Designing a nanobody against TusB

The target was the sulfurtransferase complex subunit TusB from Pseudomonadota.

Target sequence: MSILHTVNKSPFEKSSLDSCLSMAKEGSALLLIEDGIFAALKGTAKESQMKDASQKLKLYVLGPDLKARGMAEERVIEGVEVVDYAGFVDLAAAYDKVSAWV

Starting nanobody, numbered sequentially along the chain: QVQLVESGGGLVQPGGSLRLSCAASGFSLYTYLMTWVRQAPGKGPEWIAVIKDDLLLTRTDSTKGRFTISRDNAKNTLYLQMTSLKPEDTALYYCAKIDKSERGFSYRGPGTQVTVSS

Predicted starting complex, target first:
């Protein structure tokens, strides 16, 4: 069963990302949305954790949510792909299940 | 047979609210990617909101937090709550089911017209 995980809370306020990463299986995907996008940024305490995660998971961040928070795409960690709403819908359709971490 | 029937549209003044419904038959909403899409005259379709499993997402750039998607599994019905409506929200609103084997709508309803008069 293929799973798309979503995290919508900042890793600097909630442990949802840590919980998700500890449970996600190789071949799953993670999409960062809303305040979860802060986990995708260079120069944060989560950068090394996210780079390690990219070794077994496909990592995505929702571009509109970056833009809404004033974050340029070049701030995004290498190994994290920026997707628009069309790309988000494609991801949600491509995976058997979507698991939201709040 | 698969069927989606939208309702709740109509004419509303700017600043008003509407709740759109999408009644599904022939399948269970909770097992599929379900979406709300709108199409204004002369524009392409615009994805408004999606729901799959426990994920609910409403786009923020064009709706600015004014629209909320929800689902009632017991009634097999999808909802779009719209508030603070603006003339630019005028469009045909429809719900759609997406299968992972088809990159687009696998099935959509006929839609319900929302008209926001200025």
């Amino acid at each position: 069963m293929s799973i798309l995980h979503t995290v919508n809370k900042s890793p600097f306020e909630k442990s949802s990302l840590d919980s998700c990463l500890s449970m996600a299986k190789e071949g799953s995907a993670l999409l960062l949305i809303e305040d979860g996008i802060f986990a995708a940024l260079k120069g944060t305490a989560k950068e090394s954790q996210m780079k390690d995660a990219s070794q077994k998971l496909k990592l995505y961040v929702l571009g509109p949510d970056l833009k809404a928070r004033g974050m340029a795409e070049e701030r995004v960690i290498e190994g994290v792909e920026v997707v628009d709403y069309a790309g988000f819908v494609d991801l949600a359709a491509a995976y058997d299940k979507v698991s939201a971490w709040v | 047979q698969v069927q989606l029937v939208e309702s709740g549209g109509g004419l509303v003044q700017p600043g008003g609210s509407l709740r759109l419904s999408c009644a599904a038959s022939g399948f269970s909403l909770y097992t599929y990617l379900m979406t709300w899409v709108r199409q204004a005259p002369g524009k392409g379709p615009e994805w408004i909101a999606v729901i799959k499993d426990d994920l609910l997402l409403t786009r923020t750039d064009s709706t600015k937090g004014r629209f909320t998607i929800s689902r009632d599994n017991a009634k097999n019905t999808l909802y779009l709550q719209m508030t603070s409506l603006k003339p630019e929200d005028t469009a045909l609103y429809y719900c759609a089911k997406i299968d992972k084997s088809e990159r687009g709508f696998s099935y959509r309803g006929p839609g319900t017209q929302v008209t926001v008069s200025s």

All structures and effects on binding here are a prediction model's guesses, presumably sensible but never measured.

The first step was Leu55→Phe in the nanobody's CDR2. The starting design had no reliable placement on TusB, so its residues had no assignable contacts. The variant ranked about the same and was dropped. Phe55 lay against target Thr6, Ile33, Phe88 and Val98, a mostly hydrophobic patch where extra bulk apparently added little.

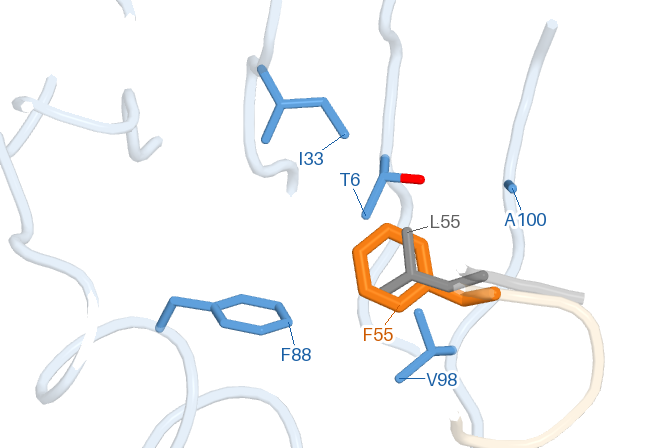
Leu55→Phe, with the old side chain gray, the new one orange, and target Thr6, Ile33, Phe88 and Val98 blue. Only one of the repeated predictions is pictured each time, with dashes for its possible hydrogen bonds; a bond that most other predictions lack is treated as absent in the text.

Next came Arg103→Asn in CDR3, also without known contacts. No real change was predicted, and the arginine stayed. Asn103 found no lasting partner, which probably explains the indifference.

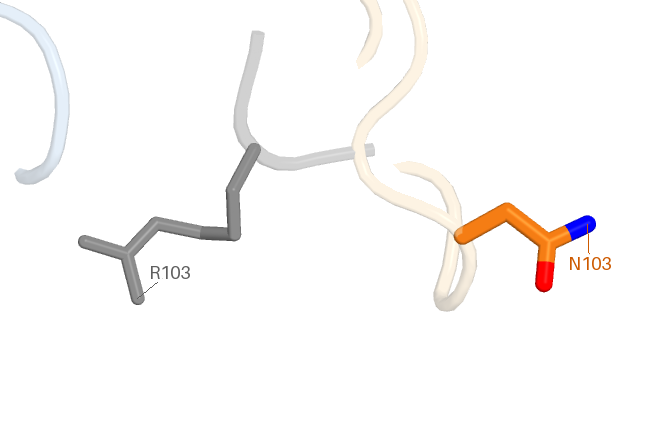
Arg103→Asn, with the old binder overlaid on the new pose.

Asp53→Ile replaced an unplaced CDR2 acid with a branched hydrophobic residue. It ranked worse than the start. The pose remained uncertain, so contacts could not explain why.

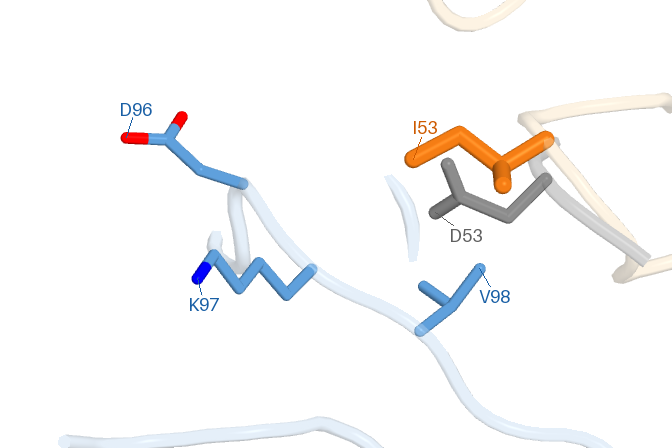
Asp53→Ile beside target Asp96, Lys97 and Val98.

Lys52→Val removed the neighbouring positive charge, whose partners were equally unknown. The predicted effect was neutral, and lysine was retained. Val52 touched target Val98, evidently to no net advantage.

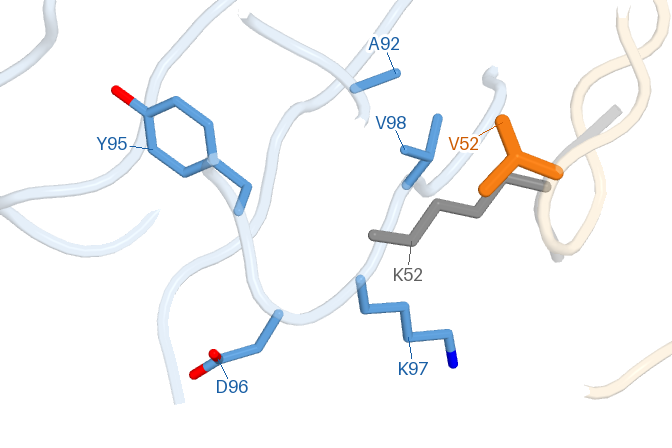
Lys52→Val near target Ala92, Tyr95 and Val98.

Val50→Arg put a long, charged side chain at another unplaced CDR2 position. This underperformed in silico. No dependable pose emerged to suggest a cause.

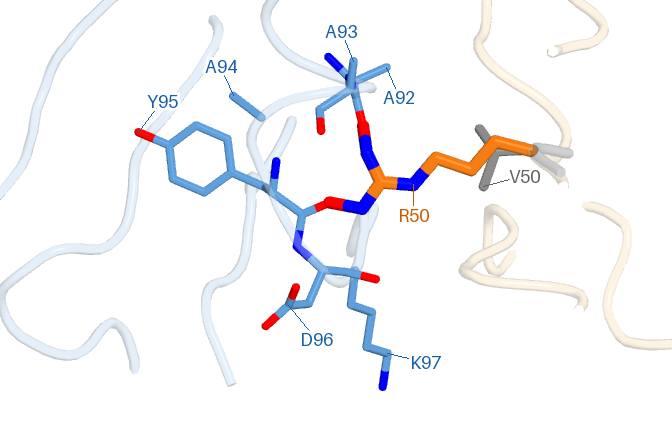
Val50→Arg, overlaid near target Ala92 through Lys97.

Asp53→Glu lengthened the still unplaced aspartate while preserving its charge. It ranked level with the start and was not kept. The pose stayed unresolved, although the contrast with isoleucine hinted that an acidic or polar residue suited this position.

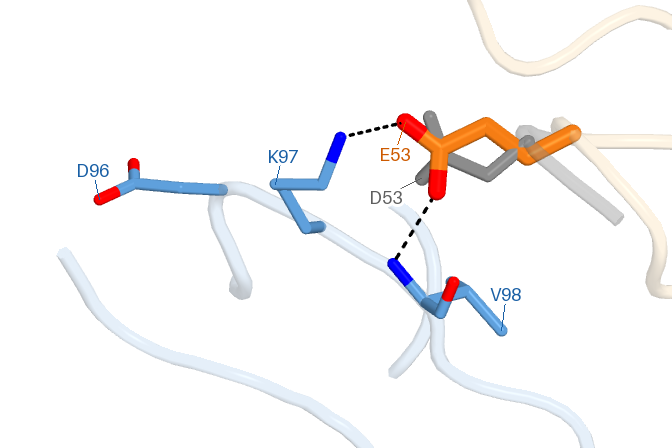
Asp53→Glu beside target Asp96, Lys97 and Val98.

Asp54→Phe exchanged the adjacent acid, likewise without assigned contacts, for an aromatic ring. The ranking hardly moved, leaving the start as the working design. There was again no trustworthy pose to interpret.

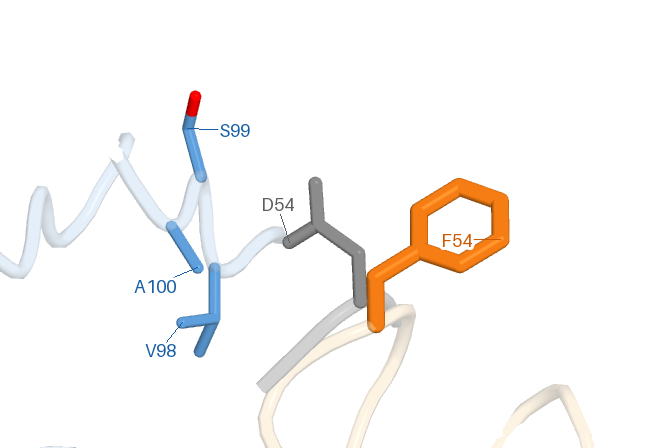
Asp54→Phe near target Val98, Ser99 and Ala100.

Arg59→Trp replaced a CDR2 arginine with no established partners. It was predicted to strengthen binding and became the working design. Trp59 rested on target Tyr85 and Phe88, and the nanobody now had a definable pose. A broad, rigid indole probably suited this aromatic helix face better than a flexible, charged chain.

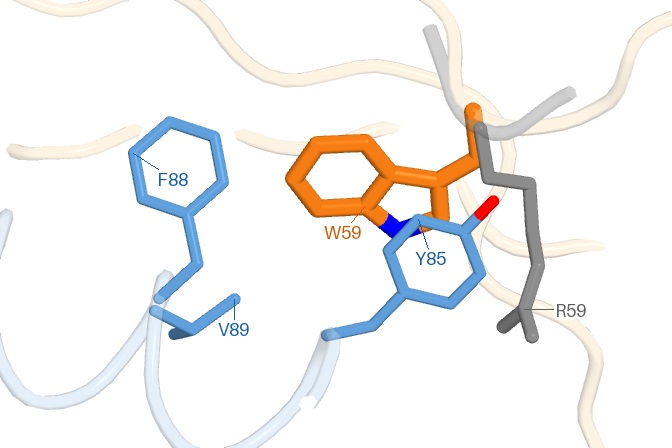
Arg59→Trp with target Tyr85, Phe88 and Val89.

On that background, Leu57→Tyr changed a CDR2 residue that touched target Phe88. The variant ranked far better and was carried forward. Tyr57 kept that contact, reached target Ile33, Glu34, Leu62, Asp65 and Tyr85, and hydrogen-bonded to Asp65. Binder Thr60 also gained a hydrogen bond to target Tyr85. Tyrosine seemed to match a mixed site, with its ring covering nonpolar surface and its hydroxyl able to serve the carboxylate.

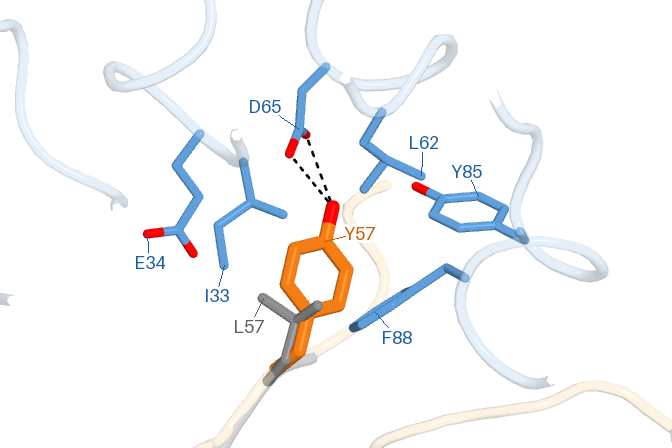
Leu57→Tyr among target Ile33, Glu34, Leu62, Asp65, Tyr85 and Phe88.

Leu55→His altered a leucine that now sat against target Thr6, Phe88 and Val98. The predicted effect was strongly negative, so leucine stayed. The nanobody could no longer be placed reliably. Since phenylalanine had been tolerated, albeit in the starting design, histidine's polarity was a likelier problem than its ring.

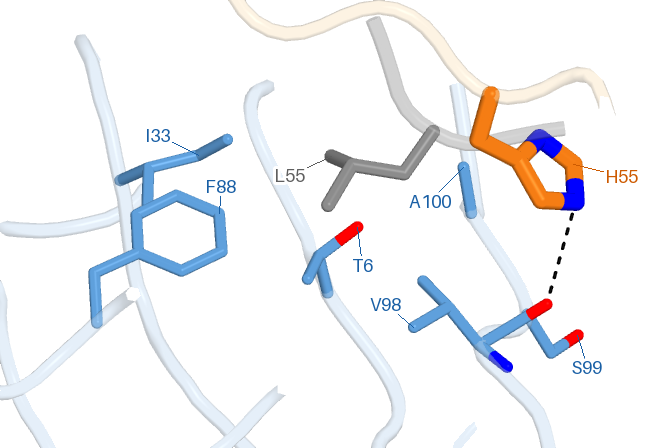
Leu55→His near target Thr6, Phe88 and Val98.

Ile98→Val trimmed a CDR3 side chain that leaned on target Val89. It outperformed the working design in silico and replaced it. The binder's new valine only grazed Val89, and the hydrogen bond from binder Thr60 to target Tyr85 disappeared. These contacts did not account for the gain.

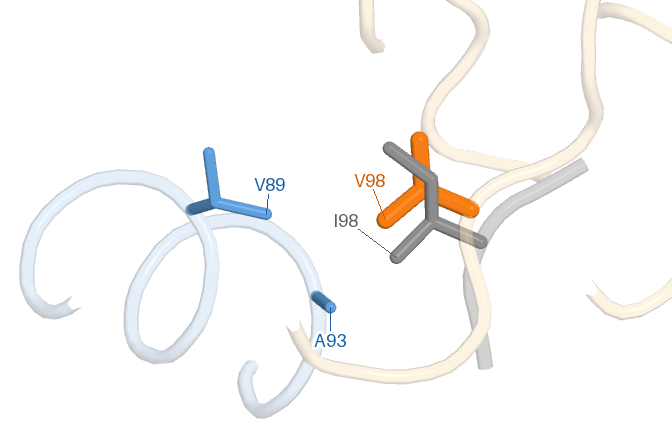
Binder Ile98→Val beside target Val89 and Ala93.

Lys52→Ser shortened a residue that by now hydrogen-bonded to the backbone of target Ala92 and Tyr95 and lay along target Val98. It ranked far worse and was discarded. No reliable pose remained, presumably because serine could not span the distance to the carbonyls that lysine's amine had reached.

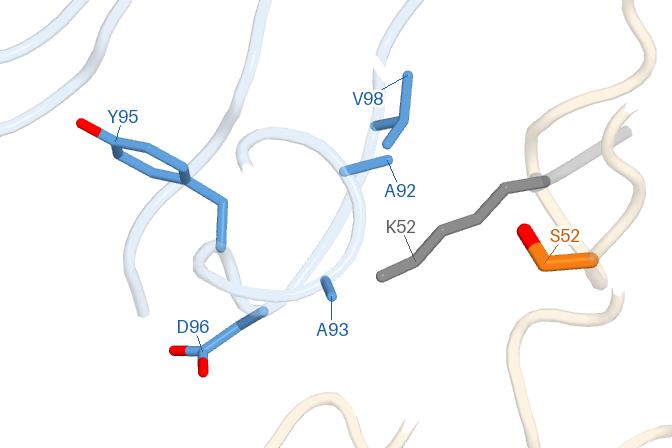
Lys52→Ser near target Ala92, Tyr95 and Val98.

Glu102→Arg reversed the charge of a CDR3 residue with no persistent target contact. Predicted binding was essentially unchanged, and the substitution was not adopted. Arg102 formed a salt bridge with target Asp90, while binder Thr60 gained a backbone hydrogen bond to target Tyr85. The ion pair may only have repaid the cost of shedding water and ordering a flexible side chain.

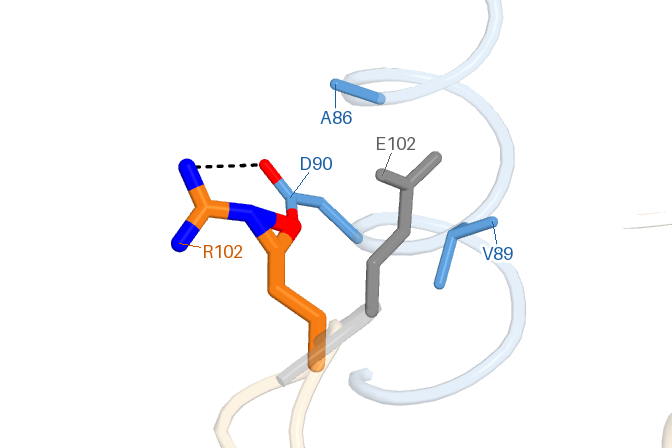
Glu102→Arg, overlaid near target Ala86, Val89 and Asp90.

In CDR1, Leu33→Asn changed the residue covering target Ala92 and Ala93. It was predicted to weaken binding greatly and was rejected. The pose became uncertain. Asparagine is close to leucine in size, so the likely fault was a polar amide facing alanine methyl groups.

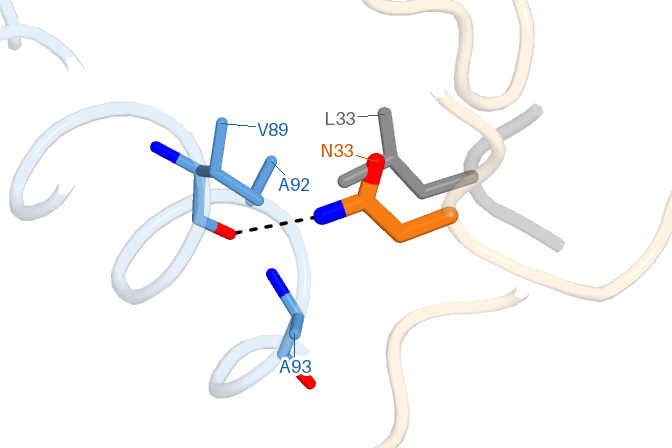
Binder Leu33→Asn beside target Val89, Ala92 and Ala93.

Asp53→Pro replaced an aspartate that now touched target Lys97 and hydrogen-bonded to the backbone of target Val98. It fell far below the working design. Pro53 held no stable contact and the pose shifted, with binder Asp54 taking over those interactions and binder Trp47 meeting target Ala86. Meanwhile binder Val50, Lys52 and Leu55 lost target Phe88, Val98 and Thr6, respectively. Proline restricts the backbone and has neither an amide hydrogen nor a polar side chain, so it probably disturbed how the whole loop sat.

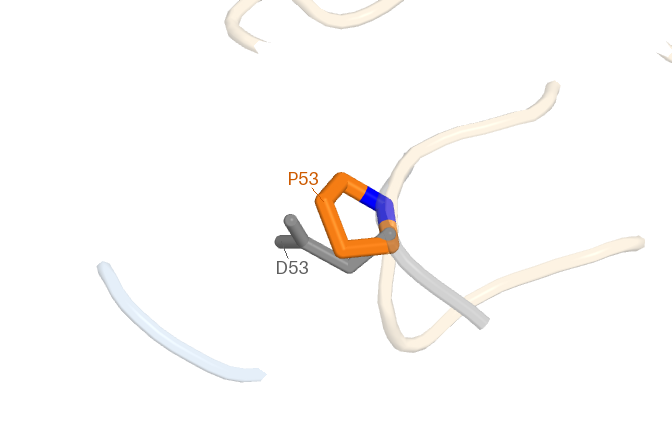
Asp53→Pro, with the old binder overlaid on the new pose.

Lys52→Phe put a ring in place of the lysine linking target Ala92, Tyr95 and Val98. This underperformed badly in silico and was set aside. The pose was lost, as with serine, suggesting that bulk could not replace a long hydrogen-bond donor. Valine had perhaps been harmless because the starting design had no settled interface to lose.

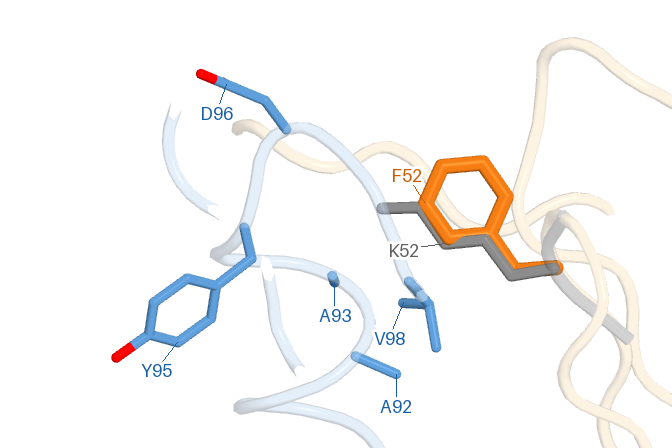
Lys52→Phe near target Ala92, Tyr95 and Val98.

Lys100→His changed a CDR3 residue that only brushed target Val89, Asp90 and Ala93. The predicted effect was negative, and lysine remained. His100 nevertheless hydrogen-bonded to the backbone of target Ala93 and touched Ala94, while binder Asp53 gained packing against target Val98. Losing a positive charge near Asp90 may have mattered, but the new contacts did not explain the decline.

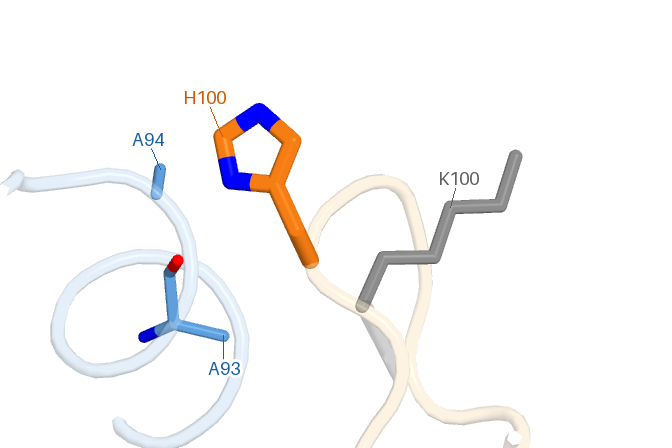
Binder Lys100→His, overlaid near target Ala93 and Ala94.

Leu55→Ile moved the branch point of the side chain lying on target Thr6, Phe88 and Val98. It ranked far worse than the working design. Ile55 touched only target Val98 and Ala100. Binder Val50 lost target Phe88, and binder Tyr57 lost its packing on target Asp65 and Tyr85, although binder Val98 settled against target Val89. Hydrophobicity alone seemed insufficient, since branching next to the backbone, which leucine and phenylalanine both lack, may have displaced the loop.

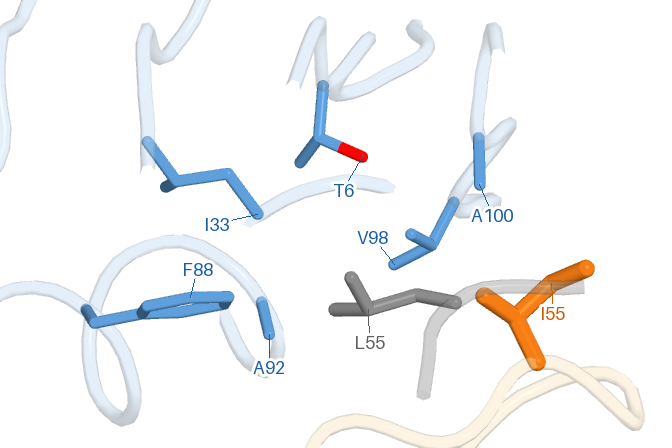
Leu55→Ile among target Thr6, Phe88, Val98 and Ala100.

The best design overall combined Arg59→Trp, Leu57→Tyr and Ile98→Val. It ranked far better than the start, and its interface was predicted with moderate confidence.

Final sequence: QVQLVESGGGLVQPGGSLRLSCAASGFSLYTYLMTWVRQAPGKGPEWIAVIKDDLLYTWTDSTKGRFTISRDNAKNTLYLQMTSLKPEDTALYYCAKVDKSERGFSYRGPGTQVTVSS

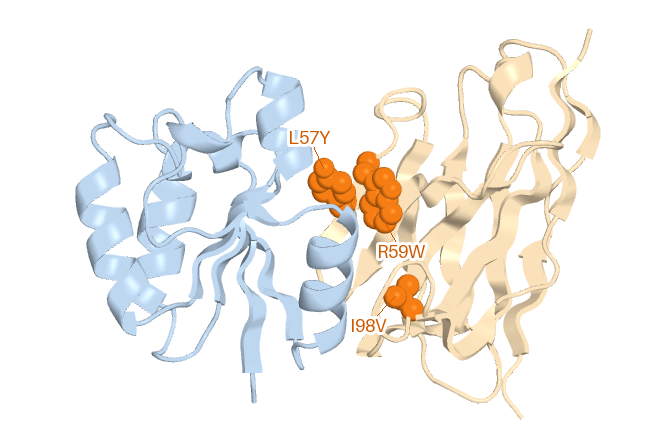
The final complex, with TusB pale blue, the nanobody pale orange and the substituted side chains as orange spheres.

Taken together, the predictions favored a binder that used CDR2 to cover the TusB helix bearing Tyr85, Phe88 and Val89. Aromatic residues suited binder positions 57 and 59, with Tyr57 also hydrogen-bonding to target Asp65 and Trp59 making a backbone hydrogen bond to target Tyr85. Leucine was preferred at binder position 55, against target Thr6, Phe88 and Val98, and at position 33, over target Ala92 and Ala93. Binder Trp47 and Val50 completed the nonpolar surface, and valine was favored over isoleucine at binder position 98 for unclear reasons.

The favored polar contacts went largely to the target's backbone, from binder Lys52 to Ala92 and Tyr95, from binder Asp53 to Val98, and from binder Asp54 to Ala100. Framework Lys64 added a salt bridge to target Glu34, though its value was never tested. The predictions argued against polar residues at binder positions 33 and 55, isoleucine at 55, arginine at 50, proline or isoleucine at 53, and giving up Lys52 once the pose had formed. Extra CDR3 contacts from His100 or Arg102 brought no predicted benefit.